User: A tryptophan on a helix marks this site on the target, a DUF3227 domain-containing protein from unclassified Candidatus Bathyarchaeota. How does the starting nanobody meet it?

Target: MSEKQTNQKKKLGDASLNEAKKKFNELLVESILEGLDFGEVVLRFLELKSQVKRDSIAEKPELFVEKLEDLLGVWMADIFEERILRILCGKLGIEYSVIDALTFSNAVKKSLKEYLKTCQNGT

Starting nanobody: QLQLVESGGGLVQAGGSMRLSCAASRNIGLDVMGWHRQAPGKQRELVAKINRRRISYADSVKGRFTISRDNTKNTVYLQMNSLKVEDTAVYYCAAFSASLLVLYWGQGTQVTVSS

Predicted complex (target, then binder):
């Protein structure tokens, strides 16, 4: 039964932390794809033309914002940043009010901290 | 037709303060409001914007400028404190409607900071 193997690995140190960070980045990417009207096209463009790596957006959220703003302008990007964060909060089970006054980059960083607390508490 | 009407501006001594206001002529859904500025020979640059509770400032004005918004009047304000000569520019109000995908600009107001 794979359940015992999964539980045994939940408490392993750096490997368990890296897995949680990877899962968080996947949820962030899902939120980006859902929050942008043409999300896959936009994200693929950023990957091919702007040094943005899909598997590590959470590590460098400032780069993602910079390149999204370069593509769409700061005004339109602001709208999509808000949509992305609302979707991300929904996926994480975090109230949007926890991060609603933060910049996108700081909101992602705070959301990661909250997510990691949830993983450590076993929720 | 929507117009953004700026008020305030003028001449001020370095270290002084000034408040800019910008009102939308009609109550349409404006999601983001804010300010750009353009110094002589420079490109227009973002100064500050506000989307509900989310506020962004250019690094050069953080701690000195404060943006605020009165949604009941469709008006945005820029309180500028500790002004420097390098803040001399034409300040343009801007507002963005996500539903229309339109960015509106005001006509600009001159701010001159003398040493």
């Amino acid at each position: 039964m794979s359940e015992k193997q999964t539980n045994q690995k939940k408490k392993l140190g750096d490997a368990s932390l890296n897995e949680a960070k990877k899962k968080f980045n996947e949820l962030l990417v899902e939120s980006i794809l859902e929050g942008l009207d043409f999300g896959e096209v936009v994200l693929r463009f950023l990957e091919l033309k702007s040094q943005v790596k899909r598997d590590s957006i959470a590590e460098k959220p400032e780069l993602f914002v910079e390149k999204l703003e370069d593509l769409l302008g700061v005004w339109m990007a602001d709208i999509f940043e808000e949509r992305i964060l609302r979707i991300l909060c929904g996926k994480l089970g975090i109230e949007y009010s926890v991060i609603d006054a933060l910049t996108f980059s700081n909101a992602v960083k705070k959301s990661l901290k909250e997510y990691l607390k949830t993983c450590q508490n076993g929720t | 037709q929507l117009q953004l009407v700026e008020s305030g501006g003028g001449l001020v001594q370095a270290g002084g303060s000034m408040r800019l206001s910008c009102a939308a002529s009609r109550n349409i859904g404006l999601d983001v409001m804010g300010w750009h500025r353009q110094a002589p020979g420079k490109q227009r640059e973002l100064v500050a914007k506000i989307n509900r509770r989310r506020i962004s400032y250019a690094d050069s004005v953080k701690g000195r400028f404060t943006i605020s918004r009165d949604n009941t009047k469709n008006t945005v304000y820029l309180q500028m404190n500790s002004l420097k000569v390098e803040d001399t520019a034409v300040y343009y109000c801007a507002a963005f409607s996500a539903s229309l995908l339109v960015l509106y600009w005001g006509q600009g107001t001159q701010v001159t900071v003398s040493s």

Advisor: Every structure and outcome here is computed, with no measured affinity behind it. Numbering is sequential along each chain, not by an antibody scheme.

The binder surrounds target Trp75 with Val32, His36, Lys49, Ala94, Phe96 and Leu103, while CDR1 and CDR3 cover target Ile79. CDR2 faces an acidic patch, where Lys49, Asn51, Arg53 and Arg54 make salt bridges or hydrogen bonds with the target's Asp78, Glu81, Glu82 and Asp100.

User: The first round changes binder Arg52 to Glu and Ser56 to Thr. What happens?

Advisor: The pair ranks far lower than the start, which remains the current lead. Arg52 only grazes target Glu82, Ser56 has no lasting contact, and the variant cannot be placed reliably. A new acid beside an acidic patch may be repelled, but neither edit is tested alone.

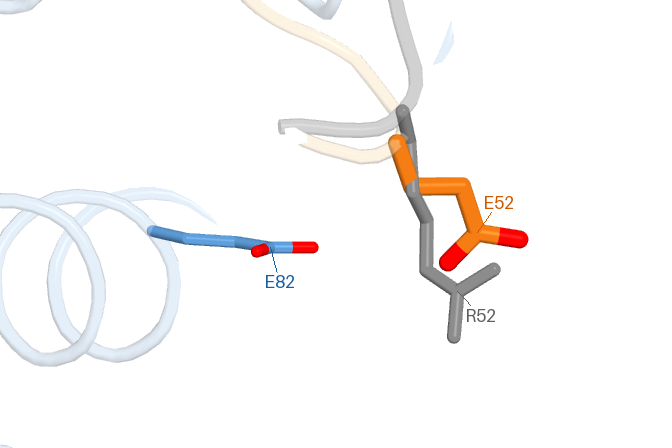
Arg52 to Glu is laid onto the earlier pose near target Glu82, with the old side chain gray, the new one orange and the target's residues blue. Here and below, any dashes link polar atoms that lie close in one sampled model; the text counts only contacts that most of the models share.

User: What about Leu101 to Met in the binder's CDR3?

Advisor: This is expected to help, and it carries forward. Leucine hardly reaches target Met76, whereas methionine rests against it. The longer, more flexible side chain probably fits this hydrophobic neighbor better.

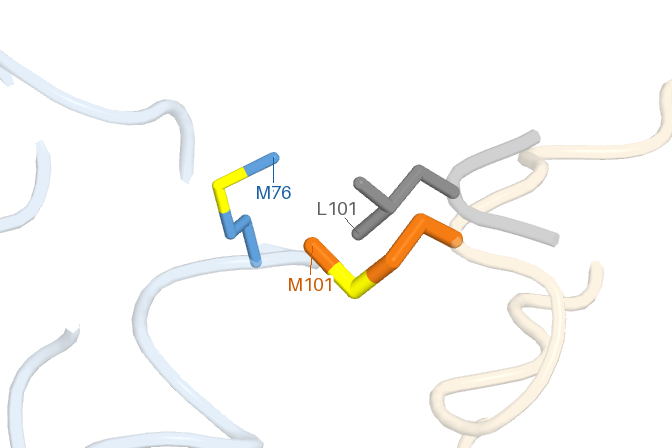
Leu101 to Met is shown with target Met76.

User: And binder Lys49 to Asn?

Advisor: Predicted affinity is lower, so lysine stays. This CDR2 residue lies along target Val74 and Trp75 and forms a salt bridge with Asp78. The variant has no dependable pose, but a short, neutral asparagine would likely lack both the reach and the charge.

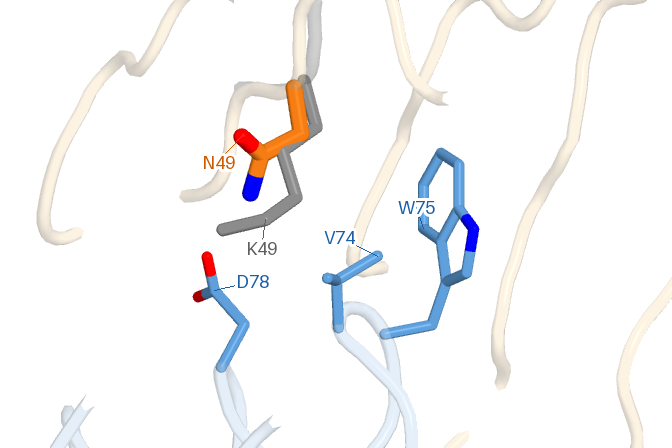
Lys49 to Asn is overlaid on the earlier pose beside target Val74, Trp75 and Asp78.

User: How does Ile55 to Lys in CDR2 fare?

Advisor: It ranks higher and becomes the current lead. Either side chain merely brushes target Thr103, but binder Arg54 gains a salt bridge with target Glu82. The benefit may be indirect, or come from added positive charge near an acidic surface.

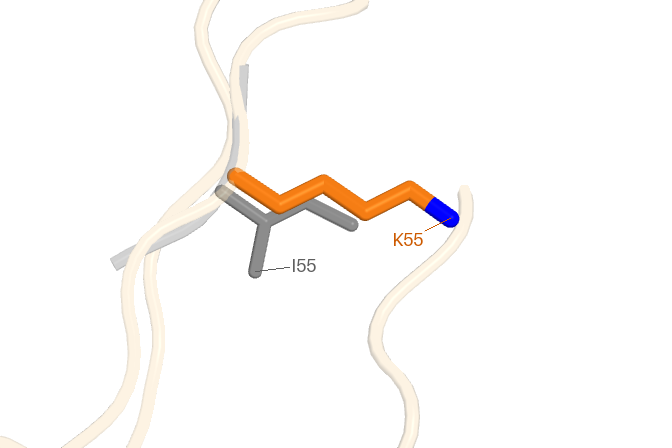
Ile55 to Lys is shown, with no target residue near enough to draw.

User: What does binder Ala94 to Leu do?

Advisor: It is expected to reduce affinity sharply and is dropped. Alanine, at the base of CDR3, sits against target Trp75, and with leucine no convincing complex emerges. The larger side chain probably takes space that the ring needs.

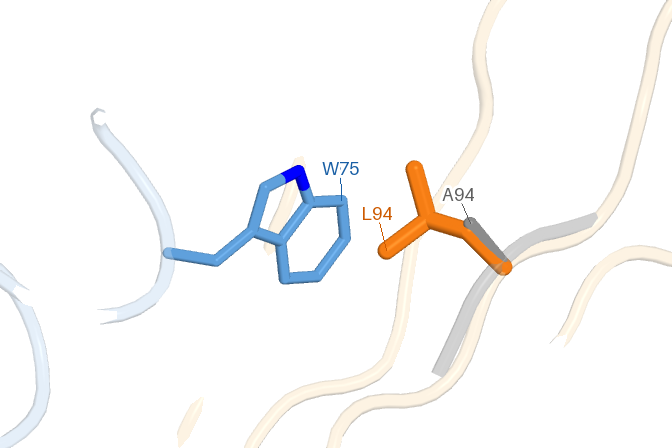
Ala94 to Leu is superimposed on the earlier pose next to target Trp75.

User: And Ser56 to Asn in CDR2?

Advisor: The variant is predicted to bind more tightly and takes over as the current lead. Serine has no consistent partner, while asparagine just reaches target Asp78 and Thr103. A slightly longer polar group may suit this edge, though such faint contacts explain little.

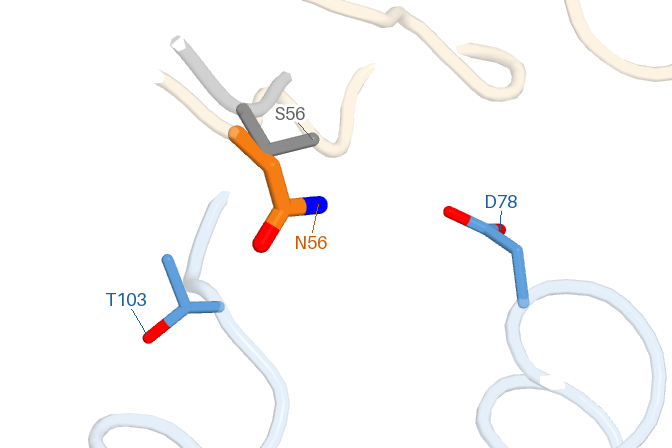
Ser56 to Asn appears with target Asp78 and Thr103.

User: What comes of Gly34 to Tyr in CDR1?

Advisor: Predicted affinity is much lower, and glycine is kept. It lies at the fringe of target Trp75, and the tyrosine variant has no trustworthy placement. Having no side chain here may be what leaves room for the tryptophan.

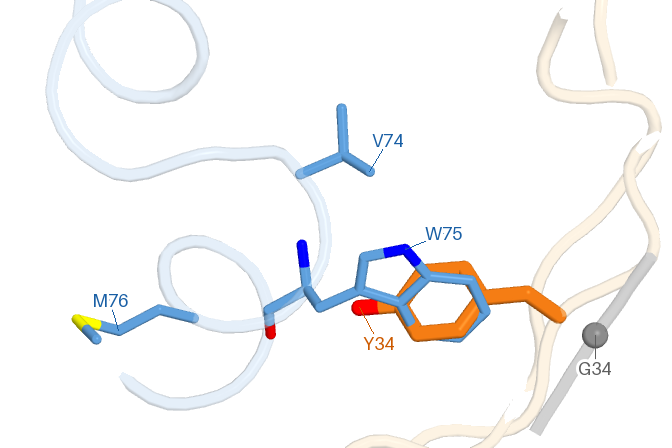
Gly34 to Tyr is laid onto the earlier pose by target Val74, Trp75 and Met76.

User: How about binder Arg53 to Asp?

Advisor: That is expected to hurt badly, so the current lead stands. In CDR2, arginine leans on target Asp100 and Ala101 and forms a salt bridge with Asp100. Aspartate puts a negative charge there, likely turning attraction into repulsion. Binder Asp31 and Val32 also lose their respective contacts with target Ile79 and Asp78.

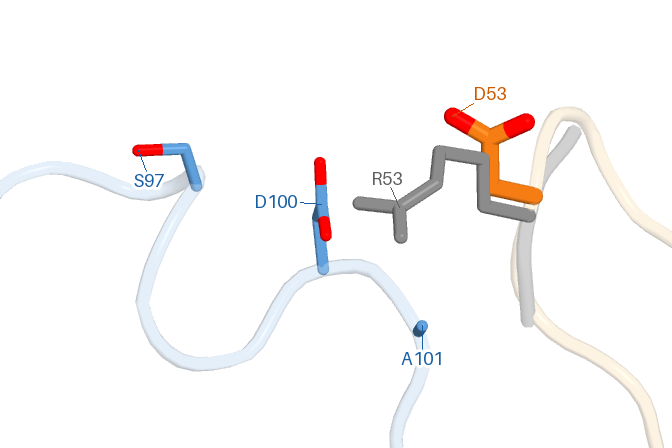
Arg53 to Asp is shown with target Ser97, Asp100 and Ala101.

User: Suppose a round combines binder Gly34 to Tyr with Arg53 to Ile?

Advisor: The combination ranks far lower and is set aside. No reliable pose shows the new contacts. Isoleucine cannot keep the salt bridge to target Asp100, but the tyrosine near target Trp75 is already very costly alone, so isoleucine's share is unknown.

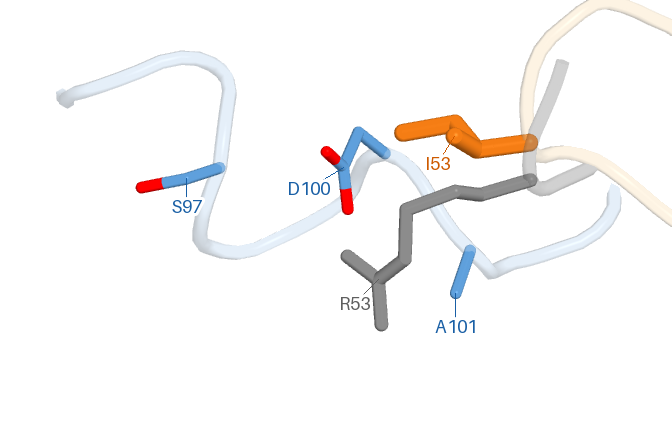
Arg53 to Ile is overlaid on the earlier pose near target Ser97, Asp100 and Ala101.

User: What about Leu30 to Ile in CDR1 with Arg52 to Gly in CDR2?

Advisor: Together they are expected to enhance affinity, and both join the current lead. Position 30 has no stable target contact either way. By now Arg52 forms a salt bridge with target Glu82 but also sits near the positive target Arg86, and glycine engages neither. Elsewhere, binder framework residue Leu46 gains contact with target Val74, while binder Arg54 loses its bridge to target Glu81. Less repulsion or a freer loop could be responsible, but neither edit can be credited separately.

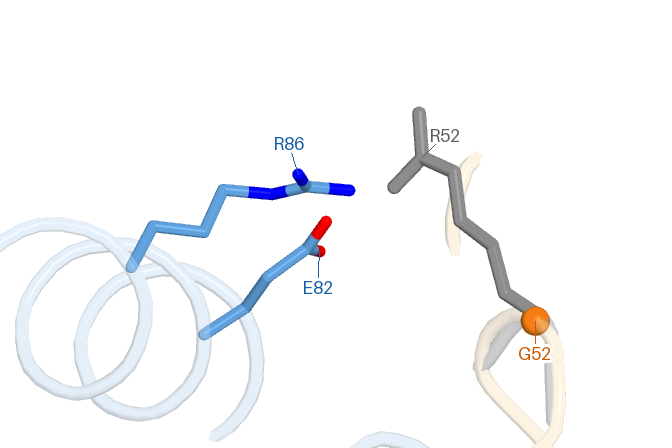
Arg52 to Gly is shown with target Glu82 and Arg86.

User: And Met33 to Phe in CDR1 with Lys55 to Asn in CDR2?

Advisor: This variant is predicted to bind far more weakly, and neither edit is kept. Positions 33 and 55 still only skim target Trp75 and Thr103, respectively, but binder Lys49 loses its packing against target Val74 and Trp75. The bulkier ring might shift its neighbors, or the lost charge might matter; this round cannot separate the two.

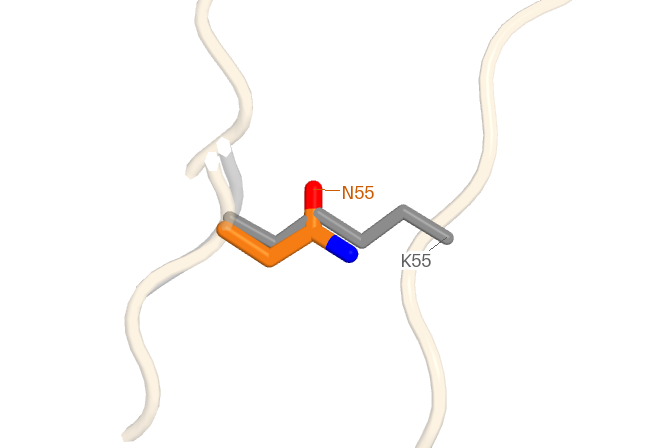
Lys55 to Asn is shown, with no target residue close enough to include.

User: What happens with binder Val32 to Trp plus Met101 to Phe?

Advisor: Predicted affinity is far lower, leaving the current lead unchanged. Valine nestles against target Trp75 and Asp78, and methionine against target Met76. The variant's position is uncertain, though one or both large rings plausibly crowd a surface that is already covered.

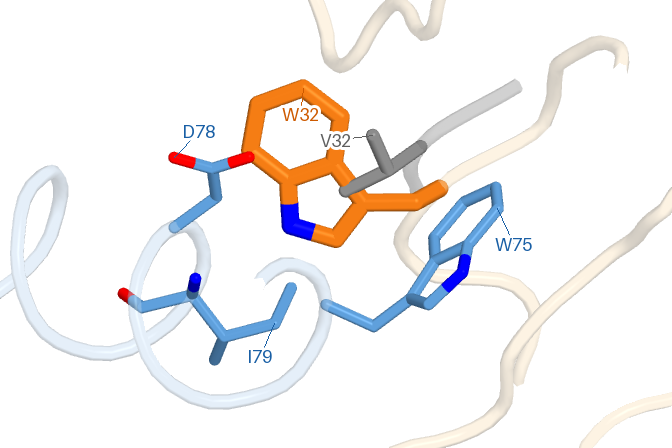
Val32 to Trp appears with target Trp75, Asp78 and Ile79.

User: How does Arg54 to Tyr in CDR2 do?

Advisor: It ranks much lower and is not kept. In the current lead, arginine forms a salt bridge with target Asp78 and hydrogen bonds to that residue's backbone and to target Tyr96. It also lies against the target's Glu82, Leu102 and Thr103. Tyrosine yields no credible pose, probably because a rigid, neutral ring cannot reproduce this network.

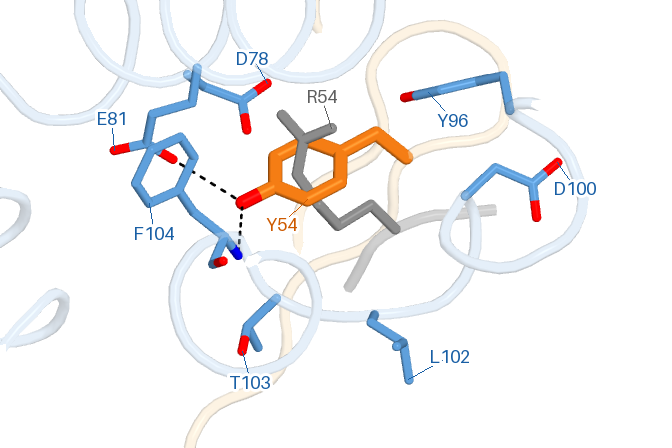
Arg54 to Tyr is shown among target residues including Asp78, Tyr96, Leu102 and Thr103.

User: And binder Gly34 to Trp together with Arg54 to Asn?

Advisor: These are expected to reduce affinity greatly, so both are dropped. The complex cannot be modelled with confidence. Tryptophan may crowd target Trp75, and asparagine cannot form a salt bridge with target Asp78, so either edit could be to blame.

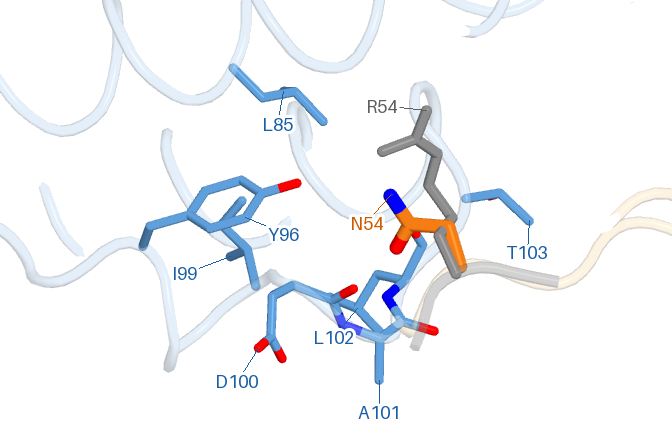
Arg54 to Asn is laid onto the earlier pose near target Tyr96, Asp100, Leu102 and Thr103.

User: What about binder Arg54 to His alone?

Advisor: It too is predicted to bind much more weakly, and arginine stays. No pose is convincing. Histidine can form hydrogen bonds, but it is shorter and mostly uncharged, so it probably cannot link target Asp78 and Tyr96 as arginine does.

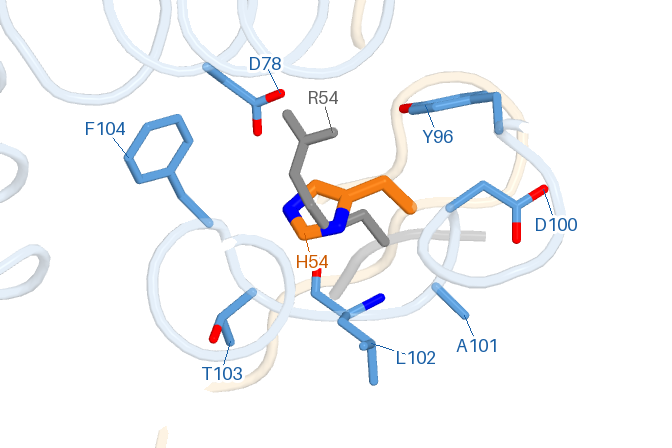
Arg54 to His appears with target residues including Asp78, Tyr96 and Leu102.

User: What does binder Asn56 to Asp do?

Advisor: The edit is expected to hurt, and asparagine remains. Light contact with target Asp78 and Thr103 gives way to a negative charge near Asp78. Since the two side chains are similar in shape, repulsion is the likely cause, apparently outweighing the salt bridge that binder Arg54 regains with target Glu81.

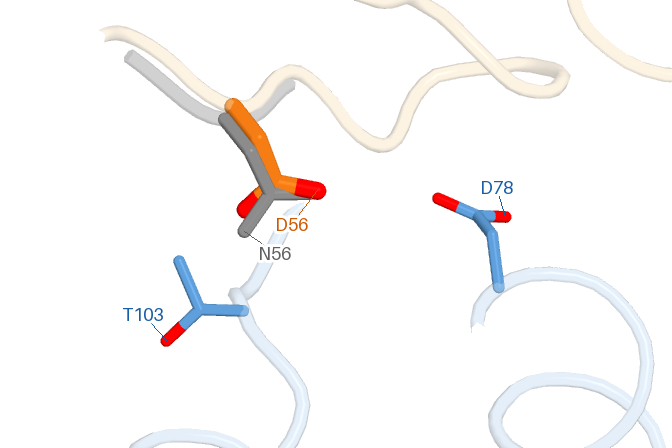
Asn56 to Asp is shown beside target Asp78 and Thr103.

User: And binder Met101 to Ala?

Advisor: Predicted affinity is about the same, and the current lead keeps methionine. Alanine gives up most of the contact with target Met76 at no clear cost. That packing alone therefore cannot explain methionine's earlier advantage over leucine.

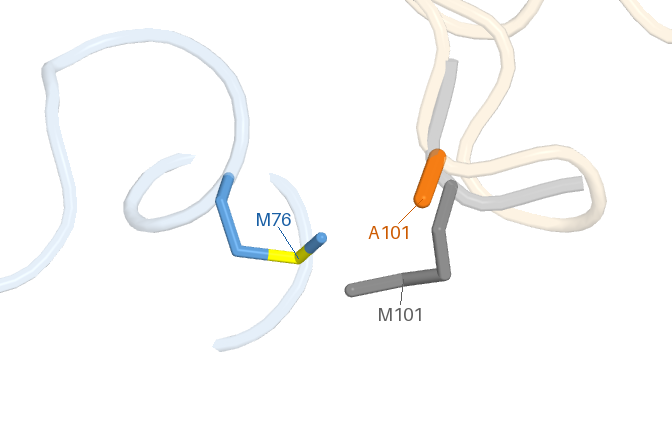
Met101 to Ala is shown with target Met76.

User: Which design ranks highest overall?

Advisor: It is the one carrying Leu30 to Ile, Arg52 to Gly, Ile55 to Lys, Ser56 to Asn and Leu101 to Met. Its predicted affinity is far higher than the start's, with moderate confidence in the modelled interface.

Final nanobody: QLQLVESGGGLVQAGGSMRLSCAASRNIGIDVMGWHRQAPGKQRELVAKINGRRKNYADSVKGRFTISRDNTKNTVYLQMNSLKVEDTAVYYCAAFSASLMVLYWGQGTQVTVSS

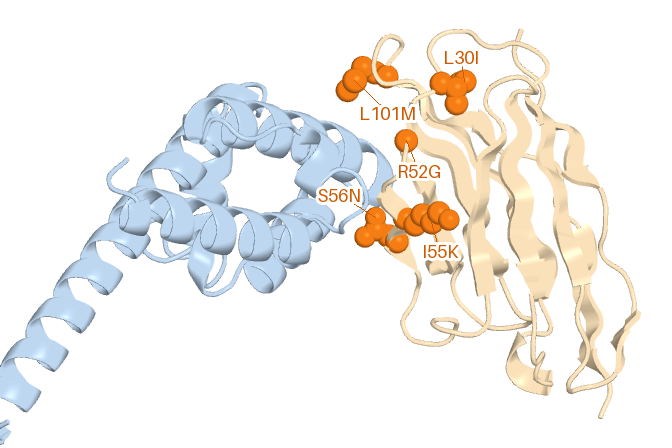
The whole final complex shows the target in pale blue and the binder in pale orange, with side chains that differ from the start as orange spheres.

User: What does this target want from a binder?

Advisor: The predictions favor a close, largely hydrophobic fit around target Trp75 and its neighbors Val74, Met76 and Ile79. Binder Val32, His36, Leu46, Phe96, Ala98 and Leu103 line that surface, though most are never varied. Binder positions 34 and 94 do best small, as glycine and alanine, while 101 accepts methionine or alanine.

Against the acidic patch, they favor long, positive side chains in CDR2: Lys49 for target Asp78, Arg53 for target Asp100, and Arg54 for target Asp78 and Tyr96. Nearby on the binder, Asn51 supplies hydrogen bonds, and lysine is preferred at 55 and neutral asparagine at 56. Gly52 is supported only in company with Ile30.

The predictions argue against adding bulk beside target Trp75, replacing binder Lys49 or Arg54 with neutral residues, and placing acids at binder positions 53 or 56.